User: The target is a MerR family DNA-binding transcriptional regulator from Bacillaceae, possibly just one domain of it.

Target sequence: MRIGEFIQVVHSTKDTVRHYEELGLIVPKRDSSYRSYQQKDVQDFQAIKEMQSLGLTLKEVQTFFEMKRTNGCGSDQLLQGVKLKLEKKRLEIQEQEKELKNKRLQVEGLISSLDRL

Starting nanobody, numbered sequentially: EVQLVESGGGLVQAGGSLRLSCAASGRTNIISYMGWFRQAPGKERTFVARINLGDGSTYYADSVKGRFTISRDNAKNTVYLQMNSLKPEDTAIYYCAAGSFLLSWLGDSYWGQGTQVTVSS

Computed backbone of the complex, before any changes:
């Protein structure tokens, strides 16, 4: 499929797709004079979006792609490696939750101070 | 561990309609998509339709586009495949599939047991 159909299928924009191509995350085949996007590219794109929605940086996403290329799809090495990275991400998210709670309490305190007049 | 249970298969005349259902249970909070595949006798399992549970976007194989509609009921973790204008070539075992886009990218997905759809001419 060409870029116009691809962005509809993955529910995204041309700029986002081009950005992932620049990072080497999406590497479409060349079909004569245009880029041809395949089902592999759809799967890769949707995995990237999910990883980012969980709070992974594009650098962390690139690490996952490198691990998959090195270890092979479905391998124990890949699955355990990704699991360890996700465990670390979970701890980072837990710390962010704590920080957001503290910020909320501080804002609530300021609001209460302003209610005095 | 996600379990998928399909229902709604059966025998129908060409030009008729069926509605398949797939109910997901277990650790459903990790599922980011659900979809349908089919396998005719002696052939490979092929993609039919998929729905992204996050944004609701849908994707169809060319062979079913305009005839089949995938939809969801978020309250029950259930997806449906409305199959209209059925043809004999739609005869297959229809499998529900589910997973996260990341898990599927890693090579891991959940599958149902399948439901038979037979379209007579």
């Amino acid at each position: 499929m060409r870029i116009g159909e691809f962005i509809q299928v993955v529910h995204s924009t041309k700029d986002t797709v081009r950005h992932y191509e620049e990072l080497g995350l999406i590497v479409p085949k060349r079909d004569s004079s245009y880029r041809s996007y395949q089902q592999k590219d759809v799967q890769d794109f949707q995995a990237i979006k999910e990883m980012q929605s969980l709070g992974l940086t594009l650098k962390e996403v690139q690490t996952f792609f490198e691990m998959k290329r090195t270890n092979g799809c479905g391998s124990d090495q890949l699955l355990q490696g990704v699991k360890l990275k996700l465990e670390k991400k979970r701890l980072e998210i837990q710390e962010q939750e704590k920080e957001l709670k503290n910020k909320r309490l501080q804002v609530e305190g300021l609001i209460s101070s302003l209610d005095r007049l | 561990e996600v379990q998928l249970v399909e229902s709604g298969g059966g025998l129908v005349q060409a030009g008729g309609s069926l509605r398949l259902s797939c109910a997901a249970s277990g650790r459903t909070n990790i599922i980011s998509y659900m979809g349908w595949f089919r396998q005719a006798p002696g052939k490979e399992r092929t993609f039919v339709a998929r729905i992204n549970l996050g944004d609701g976007s849908t994707y169809y194989a060319d062979s079913v586009k305009g005839r089949f509609t995938i939809s969801r009921d978020n309250a029950k973790n259930t997806v449906y495949l409305q199959m209209n204008s059925l043809k004999p070539e739609d005869t297959a075992i229809y499998y529900c599939a589910a997973g996260s886009f990341l898990l599927s990218w890693l090579g891991d997905s959940y599958w149902g047991q399948g439901t038979q759809v037979t379209v007579s001419s």

Reply: All structures and binding effects discussed here are computed, not measured.

User: What do p.Ser57Trp and p.Ser100Arg do to the nanobody?

Reply: Predicted affinity falls sharply. In CDR2, Trp57 keeps serine's contact with target His11 and adds a hydrogen bond. In CDR3, Arg100 replaces a hydrogen bond to target Glu50 with a salt bridge. However, binder Tyr59 loses its hydrogen bond to target Gln39, and Phe101 its packing against Glu50, so the added bulk may disturb neighbours. The starting design remains the template for further swaps.

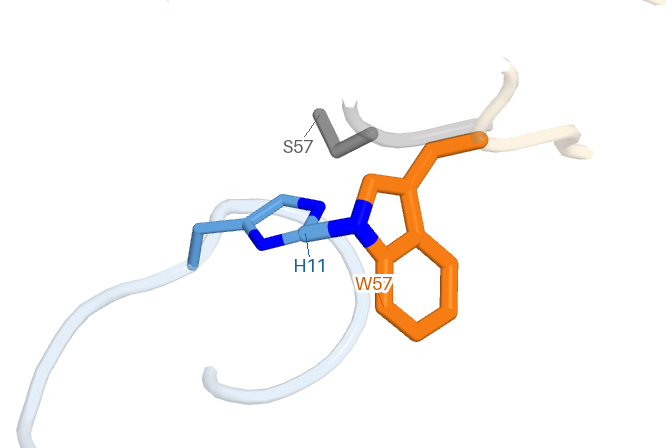
p.Ser57Trp beside target His11, with the old side chain gray, the new one orange and the target blue. Only one of the repeated predictions is pictured each time, with dashes for its possible hydrogen bonds; the description keeps to bonds found in a majority of the models.

User: What about p.Ser32Glu, p.Leu102Ser and p.Leu106Tyr?

Reply: Predicted affinity falls steeply, with no reliable binding pose, so explanations are tentative. Ser32 in CDR1 hydrogen-bonds to target Glu50, which a glutamate could repel. Serine would shed Leu102's hydrophobic contact with target Met51, and tyrosine may crowd Leu106's place against target Leu78, Leu79 and Val82.

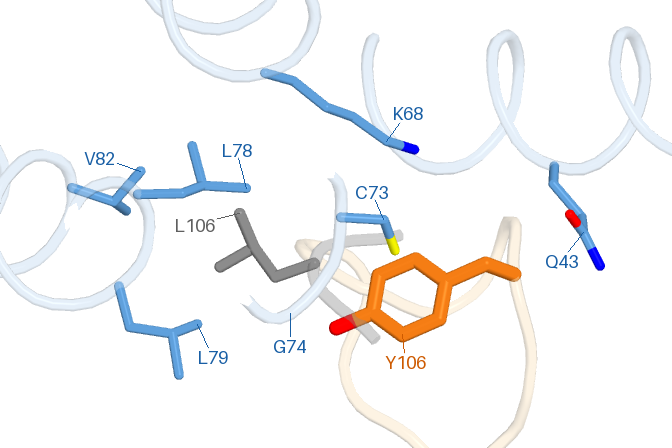
p.Leu106Tyr overlaid on the template's pose, near target Leu78, Leu79 and Val82.

User: And p.Ile31Leu, p.Gly99Ala and p.Ser104Ala?

Reply: Predicted affinity rises, and this variant becomes the template. None of these positions touches the target steadily, before or after. Binder Asp55 gains a hydrogen bond to target His11 and Leu102 packs against Glu50, while Ser57 and Tyr59 lose contacts. Alanine may steady CDR3, but the contacts do not clearly explain the gain.

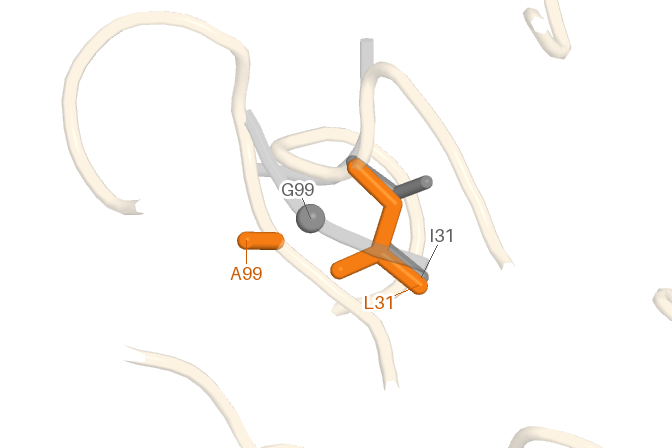
p.Ile31Leu and p.Gly99Ala, with no target residue close enough to draw.

User: How do p.Asp55Glu and p.Leu102Asp fare?

Reply: There is a large fall in predicted affinity, and the pose is uncertain. Glutamate lengthens the side chain that bonds to target His11. Aspartate puts a negative charge where Leu102 lies against target Glu50 and Met51, plausibly the greater problem.

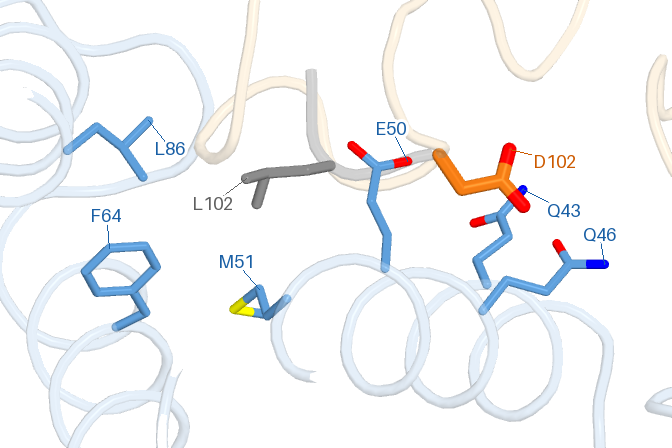
p.Leu102Asp overlaid on the template's pose, near target Glu50 and Met51.

User: What happens with p.Phe101Thr and p.Leu106Ile?

Reply: Predicted affinity falls. Ile106 retains leucine's packing and its backbone hydrogen bond to target Gly74. Thr101 still touches target Gln46 and Glu50 and adds Ala47, but loses the backbone bond to Glu50. The hydrogen bonds from binder Ser100 and Asp55 also disappear, so losing the ring may unsettle the interface.

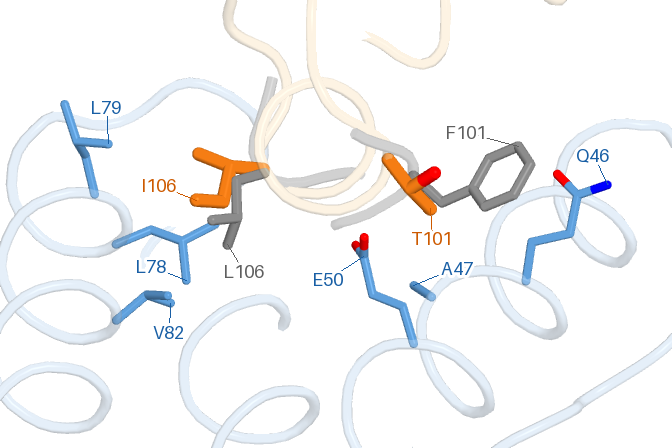
p.Leu106Ile and p.Phe101Thr, with target Gln46, Glu50, Leu78 and Val82.

User: And p.Asn29Phe with p.Asp55Gly?

Reply: Predicted affinity holds about level, and the template stays. Position 29 makes no steady contact either way. Gly55 gives up the hydrogen bond to target His11, suggesting that bond is dispensable, unless Phe29 compensates.

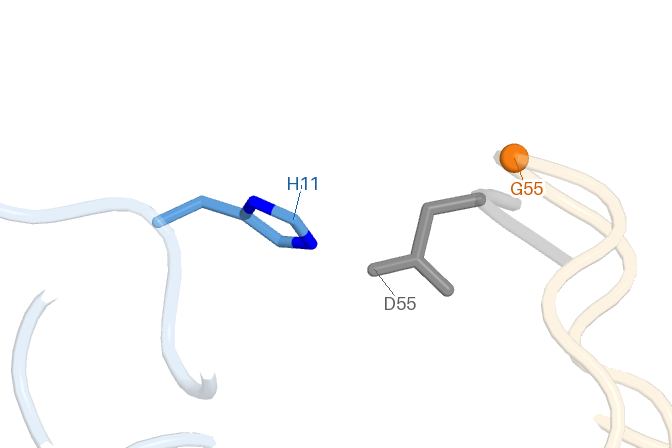
p.Asp55Gly beside target His11.

User: What if p.Leu106Ile is paired with p.Tyr33Leu?

Reply: Predicted affinity rises, and both swaps enter the template. Position 33 has no steady target contact with either residue. Ile106 preserves the hydrophobic packing against target Leu78, Leu79 and Val82, while binder Leu102 now reaches Phe64. Neither swap can take sole credit, but the earlier fall with Ile106 now looks more attributable to Thr101.

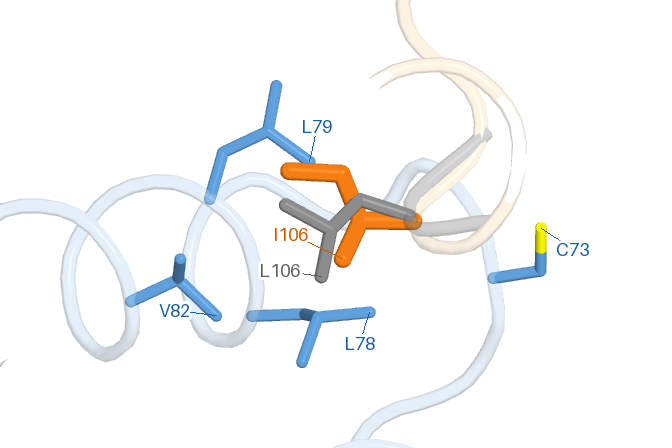
p.Leu106Ile against target Leu78, Leu79 and Val82.

User: What about p.Ser100Ala, p.Leu102Arg and p.Gly107Ser?

Reply: Predicted affinity falls far, and no dependable pose emerges. Alanine lacks the hydroxyl that bonds to target Glu50. Arginine could pair with that acid, but would bring charge into Leu102's hydrophobic surroundings of target Met51, Phe64 and Leu86. Serine adds bulk where Gly107 brushes target Cys73 and Gly74. Any of these could contribute.

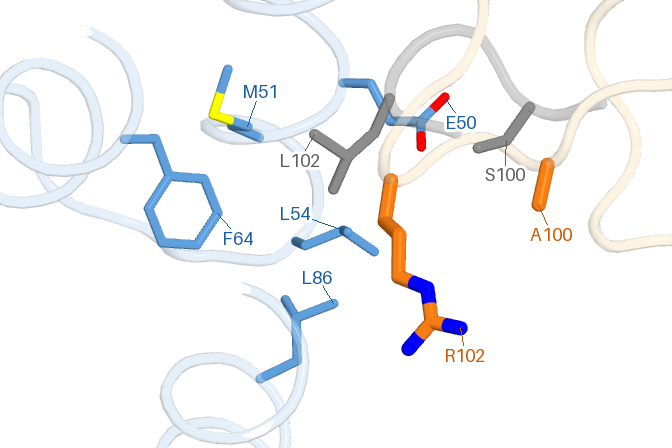
p.Leu102Arg and p.Ser100Ala overlaid on the template's pose, near target Glu50, Met51 and Phe64.

User: And p.Phe101Trp with p.Leu102Val?

Reply: Predicted affinity is essentially unchanged, so neither is kept. Trp101 preserves phenylalanine's contacts and extends to target Gln43. The shorter Val102 still touches target Glu50 and Met51 but misses Phe64 and Leu86. Gains and losses may cancel, with an aromatic and aliphatic pair still suiting this surface.

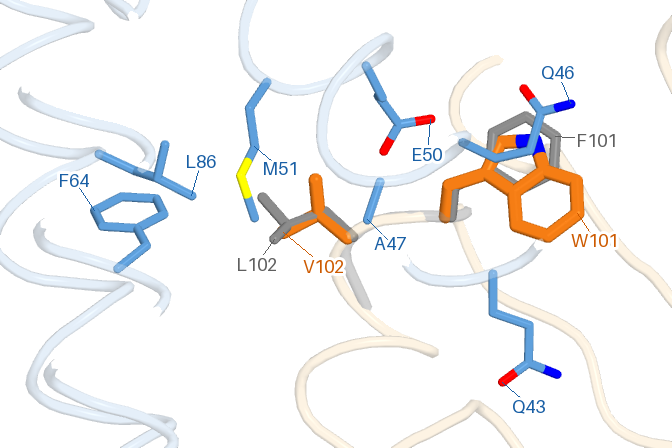
p.Leu102Val and p.Phe101Trp, with target Gln43, Glu50 and Met51.

User: What do p.Leu103Ile and p.Asp108Leu do?

Reply: Predicted affinity rises, making this the template. Position 103 has no steady contact before or after. Asp108 only grazes target Leu79, whereas Leu108 packs against it, and replacing charge beside a hydrophobic residue plausibly helps. Binder Arg50 in CDR2 also gains a hydrogen bond to target Gln39, although Phe101 loses its backbone bond and Leu102 some packing.

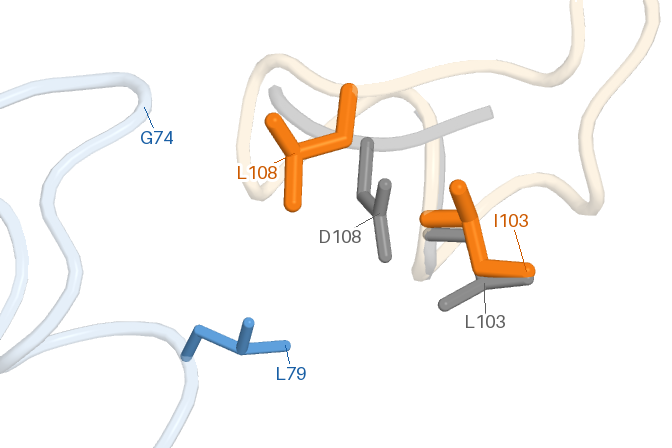
p.Asp108Leu and p.Leu103Ile, with target Gly74 and Leu79.

User: How about p.Arg50Ser and p.Phe101Thr?

Reply: A steep fall in predicted affinity follows. Binder Ser50 no longer reaches target Gln39, and Tyr59 loses its packing there. Thr101 again adds contact with target Ala47, and again the Ser100 and Asp55 hydrogen bonds vanish. Both swaps may contribute.

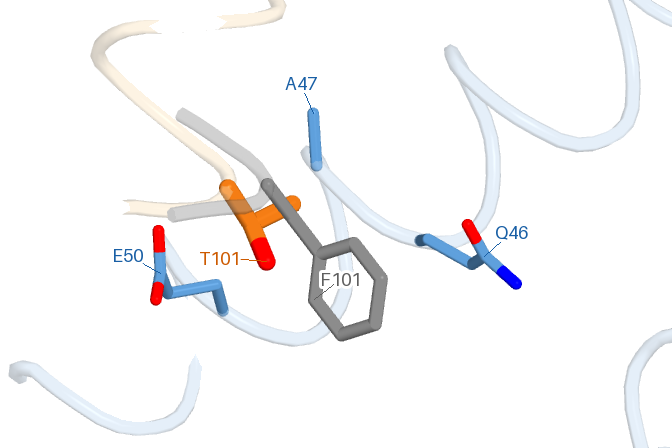
p.Phe101Thr beside target Gln46, Ala47 and Glu50.

User: And p.Ala104Ser with p.Gly107Phe?

Reply: Predicted affinity falls markedly. Position 104 still makes no steady contact, and Phe107 only skims target Cys73 and Gly74, as glycine does. Binder Arg50 loses its hydrogen bond while Phe101 regains one, which hardly explains so large a fall. The loop may depend on glycine's backbone freedom.

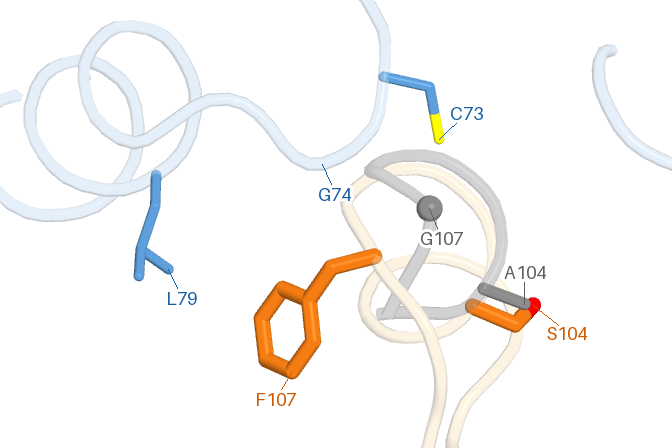
p.Gly107Phe and p.Ala104Ser, with target Cys73, Gly74 and Leu79.

User: What about p.Tyr59Arg, p.Phe101Tyr and p.Ile106Arg?

Reply: Predicted affinity falls heavily, without a trustworthy pose. Arg59 removes the ring lying against target Gln39, while Tyr101 merely adds a hydroxyl near Gln46 and Glu50. Arg106 is the likeliest culprit, placing charge where isoleucine meets target Leu78 and Val82.

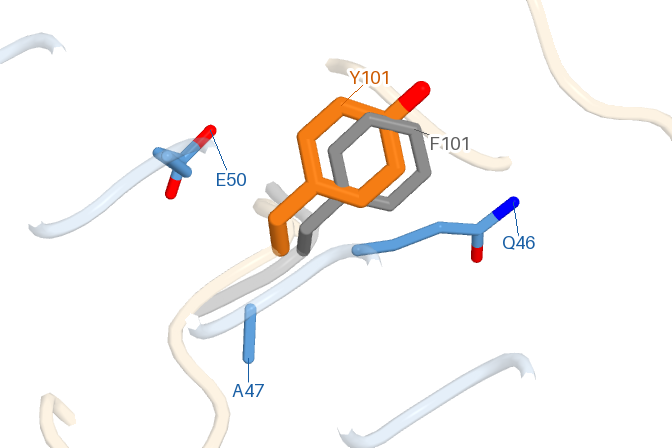
p.Phe101Tyr overlaid on the template's pose, near target Gln46, Ala47 and Glu50.

User: And p.Phe101Met with p.Leu102Tyr?

Reply: The fall in predicted affinity is large, and the placement is unresolved. Methionine removes the flat ring against target Gln46 and Glu50, and tyrosine may be too big for Leu102's space beside target Met51 and Val82.

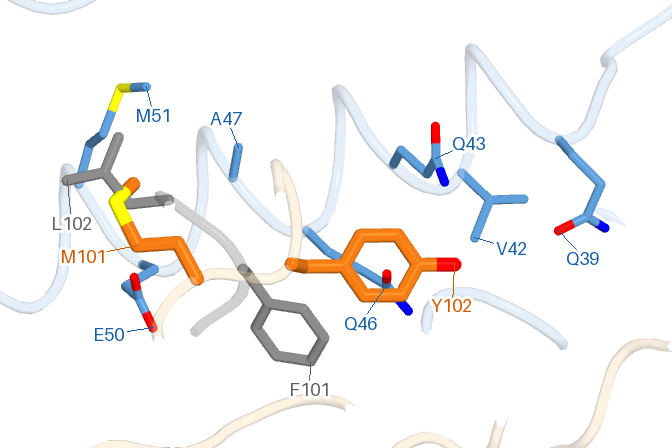
p.Leu102Tyr and p.Phe101Met overlaid on the template's pose, near target Gln46, Glu50 and Met51.

User: What happens with p.Ser100Asn, p.Phe101Ile and p.Leu108Ala?

Reply: Predicted affinity falls a long way. Asn100 loses serine's hydrogen bond to target Glu50, and Ala108 no longer reaches Leu79. Ile101 keeps phenylalanine's packing partners and adds Ala47, but binder Leu102 loses its backbone bond to Glu50, and Arg50 and Asp55 lose their bonds too. The weakened hold on Glu50 may be central.

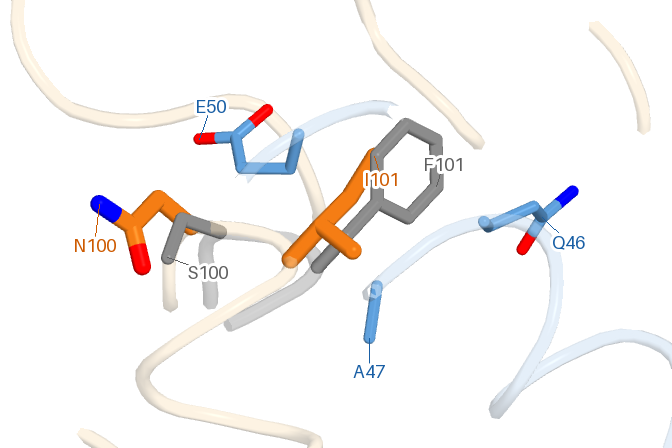
p.Phe101Ile and p.Ser100Asn beside target Gln46, Ala47 and Glu50.

User: And p.Leu102Ile with p.Trp105Arg?

Reply: Predicted affinity falls sharply. Ile102 keeps leucine's backbone bond and Met51 contact. Trp105 hydrogen-bonds to target Asp44 and nestles among Ala47, Met51, Phe64, Phe65 and Lys68. Arg105 forms a salt bridge with Asp44 and a hydrogen bond to Gln43, but loses Met51, Phe65 and the backbone bond to Lys68, whose positive charge is now close to its own. The salt bridge apparently cannot replace the ring's broad packing.

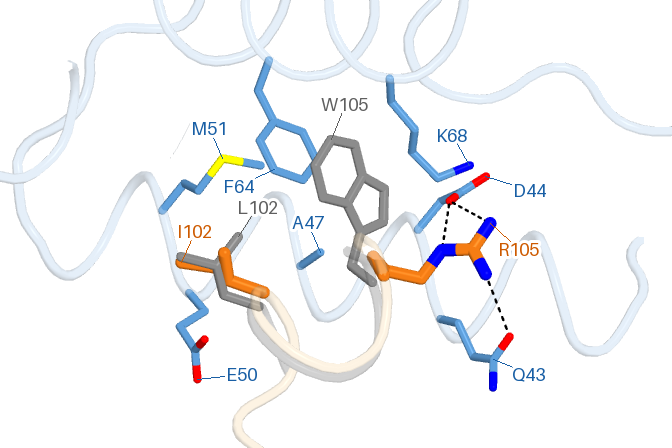
p.Trp105Arg and p.Leu102Ile, with target Asp44, Met51, Phe64 and Lys68.

User: How do p.Ile106Ser and p.Gly107Gln fare?

Reply: Predicted affinity falls steeply, and the pose is doubtful. Serine would leave target Leu78 and Val82 poorly covered. Glutamine replaces the glycine next to Ile106's backbone bond with target Gly74, and might distort it.

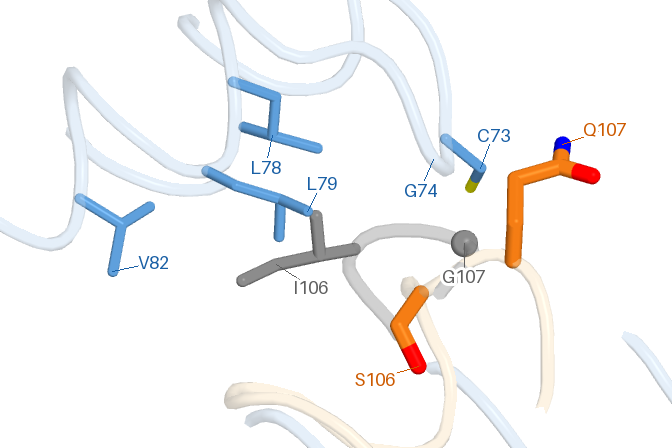
p.Ile106Ser and p.Gly107Gln overlaid on the template's pose, near target Gly74, Leu78 and Val82.

User: And p.Tyr59Ile with p.Leu102Glu?

Reply: A large fall in predicted affinity comes with no settled pose. Ile59 removes the ring against target Gln39. Glu102, like aspartate earlier, would put an acid beside target Glu50 and hydrophobic Met51, probably a poor match for both.

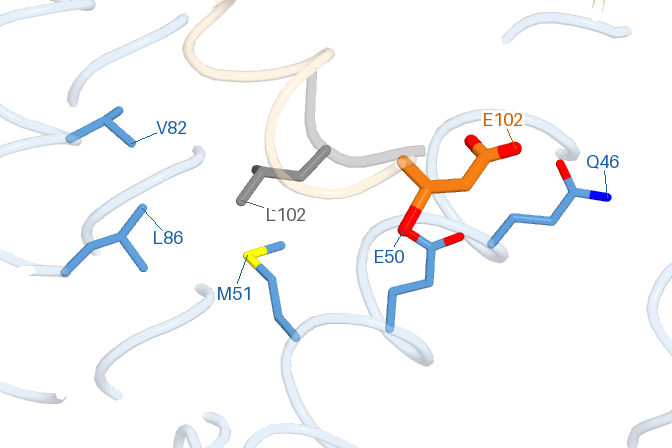
p.Leu102Glu overlaid on the template's pose, near target Glu50, Met51 and Val82.

User: What about p.Phe101Gln and p.Ile106Val?

Reply: Predicted affinity falls. Gln101 still packs against target Gln46 and Glu50 and adds a backbone bond to the latter. Val106 keeps its bond to target Gly74 and its Leu78 contact, but trades Val82 for Leu79. With contacts so similar, reduced hydrophobic surface is only a possible explanation.

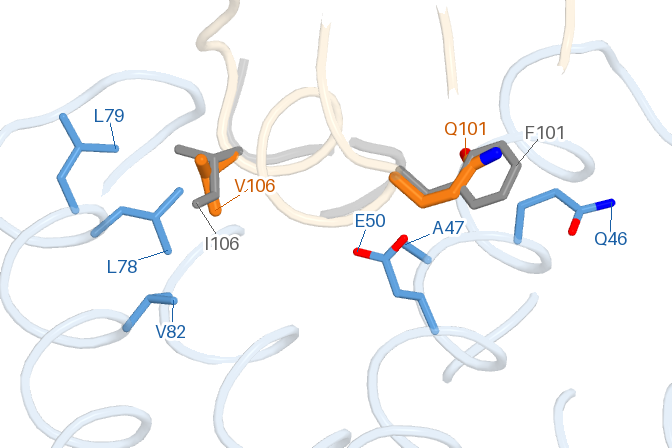
p.Ile106Val and p.Phe101Gln, with target Gln46, Glu50, Leu78, Leu79 and Val82.

User: Which design is best overall, and what does this target want?

Reply: The best carries p.Ile31Leu, p.Tyr33Leu, p.Gly99Ala, p.Leu103Ile, p.Ser104Ala, p.Leu106Ile and p.Asp108Leu. Its predicted affinity is far above the starting design's, and its interface is modelled with confidence.

Final sequence: EVQLVESGGGLVQAGGSLRLSCAASGRTNILSLMGWFRQAPGKERTFVARINLGDGSTYYADSVKGRFTISRDNAKNTVYLQMNSLKPEDTAIYYCAAASFLIAWIGLSYWGQGTQVTVSS

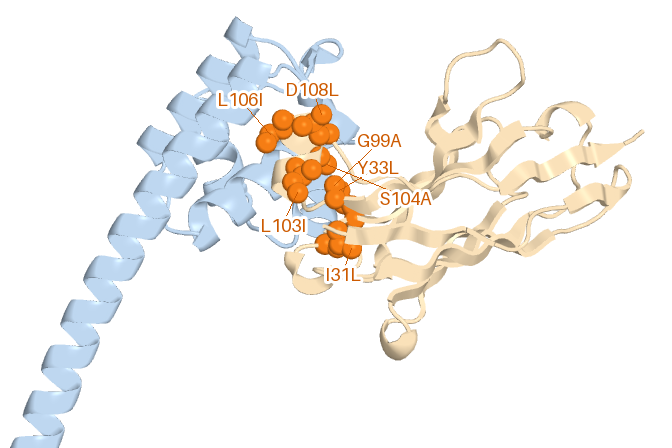
The final complex, with the target pale blue, the binder pale orange and the changed side chains as orange spheres.

The predictions favor a largely hydrophobic CDR3 held by a few hydrogen bonds. Binder Trp105 makes the broadest contact, spanning target Asp44, Ala47, Met51, Phe64, Phe65 and Lys68. Binder position 102 suits an aliphatic residue such as leucine against target Met51. Isoleucine or leucine at 106 covers target Leu78 and Val82 while its backbone bonds to Gly74, and leucine at 108 covers Leu79.

Around target Glu50, the predictions favor the small hydroxyl of binder Ser100, the backbone bond from 102, and phenylalanine or perhaps tryptophan at 101. In CDR2, Arg50 and Tyr59 meet target Gln39, while Asp55's bond to His11 looks optional. Swaps without direct contact, at 31, 33, 99, 103 and 104, accompany the gains and may help shape the loops.

The predictions disfavor charged, polar or bulky aromatic residues at 102 and 106, losing the ring at 101, replacing Gly107, and introducing arginine at 100 or 105, even for a salt bridge. Because every variant combines swaps, these preferences are inferred from patterns and none is isolated.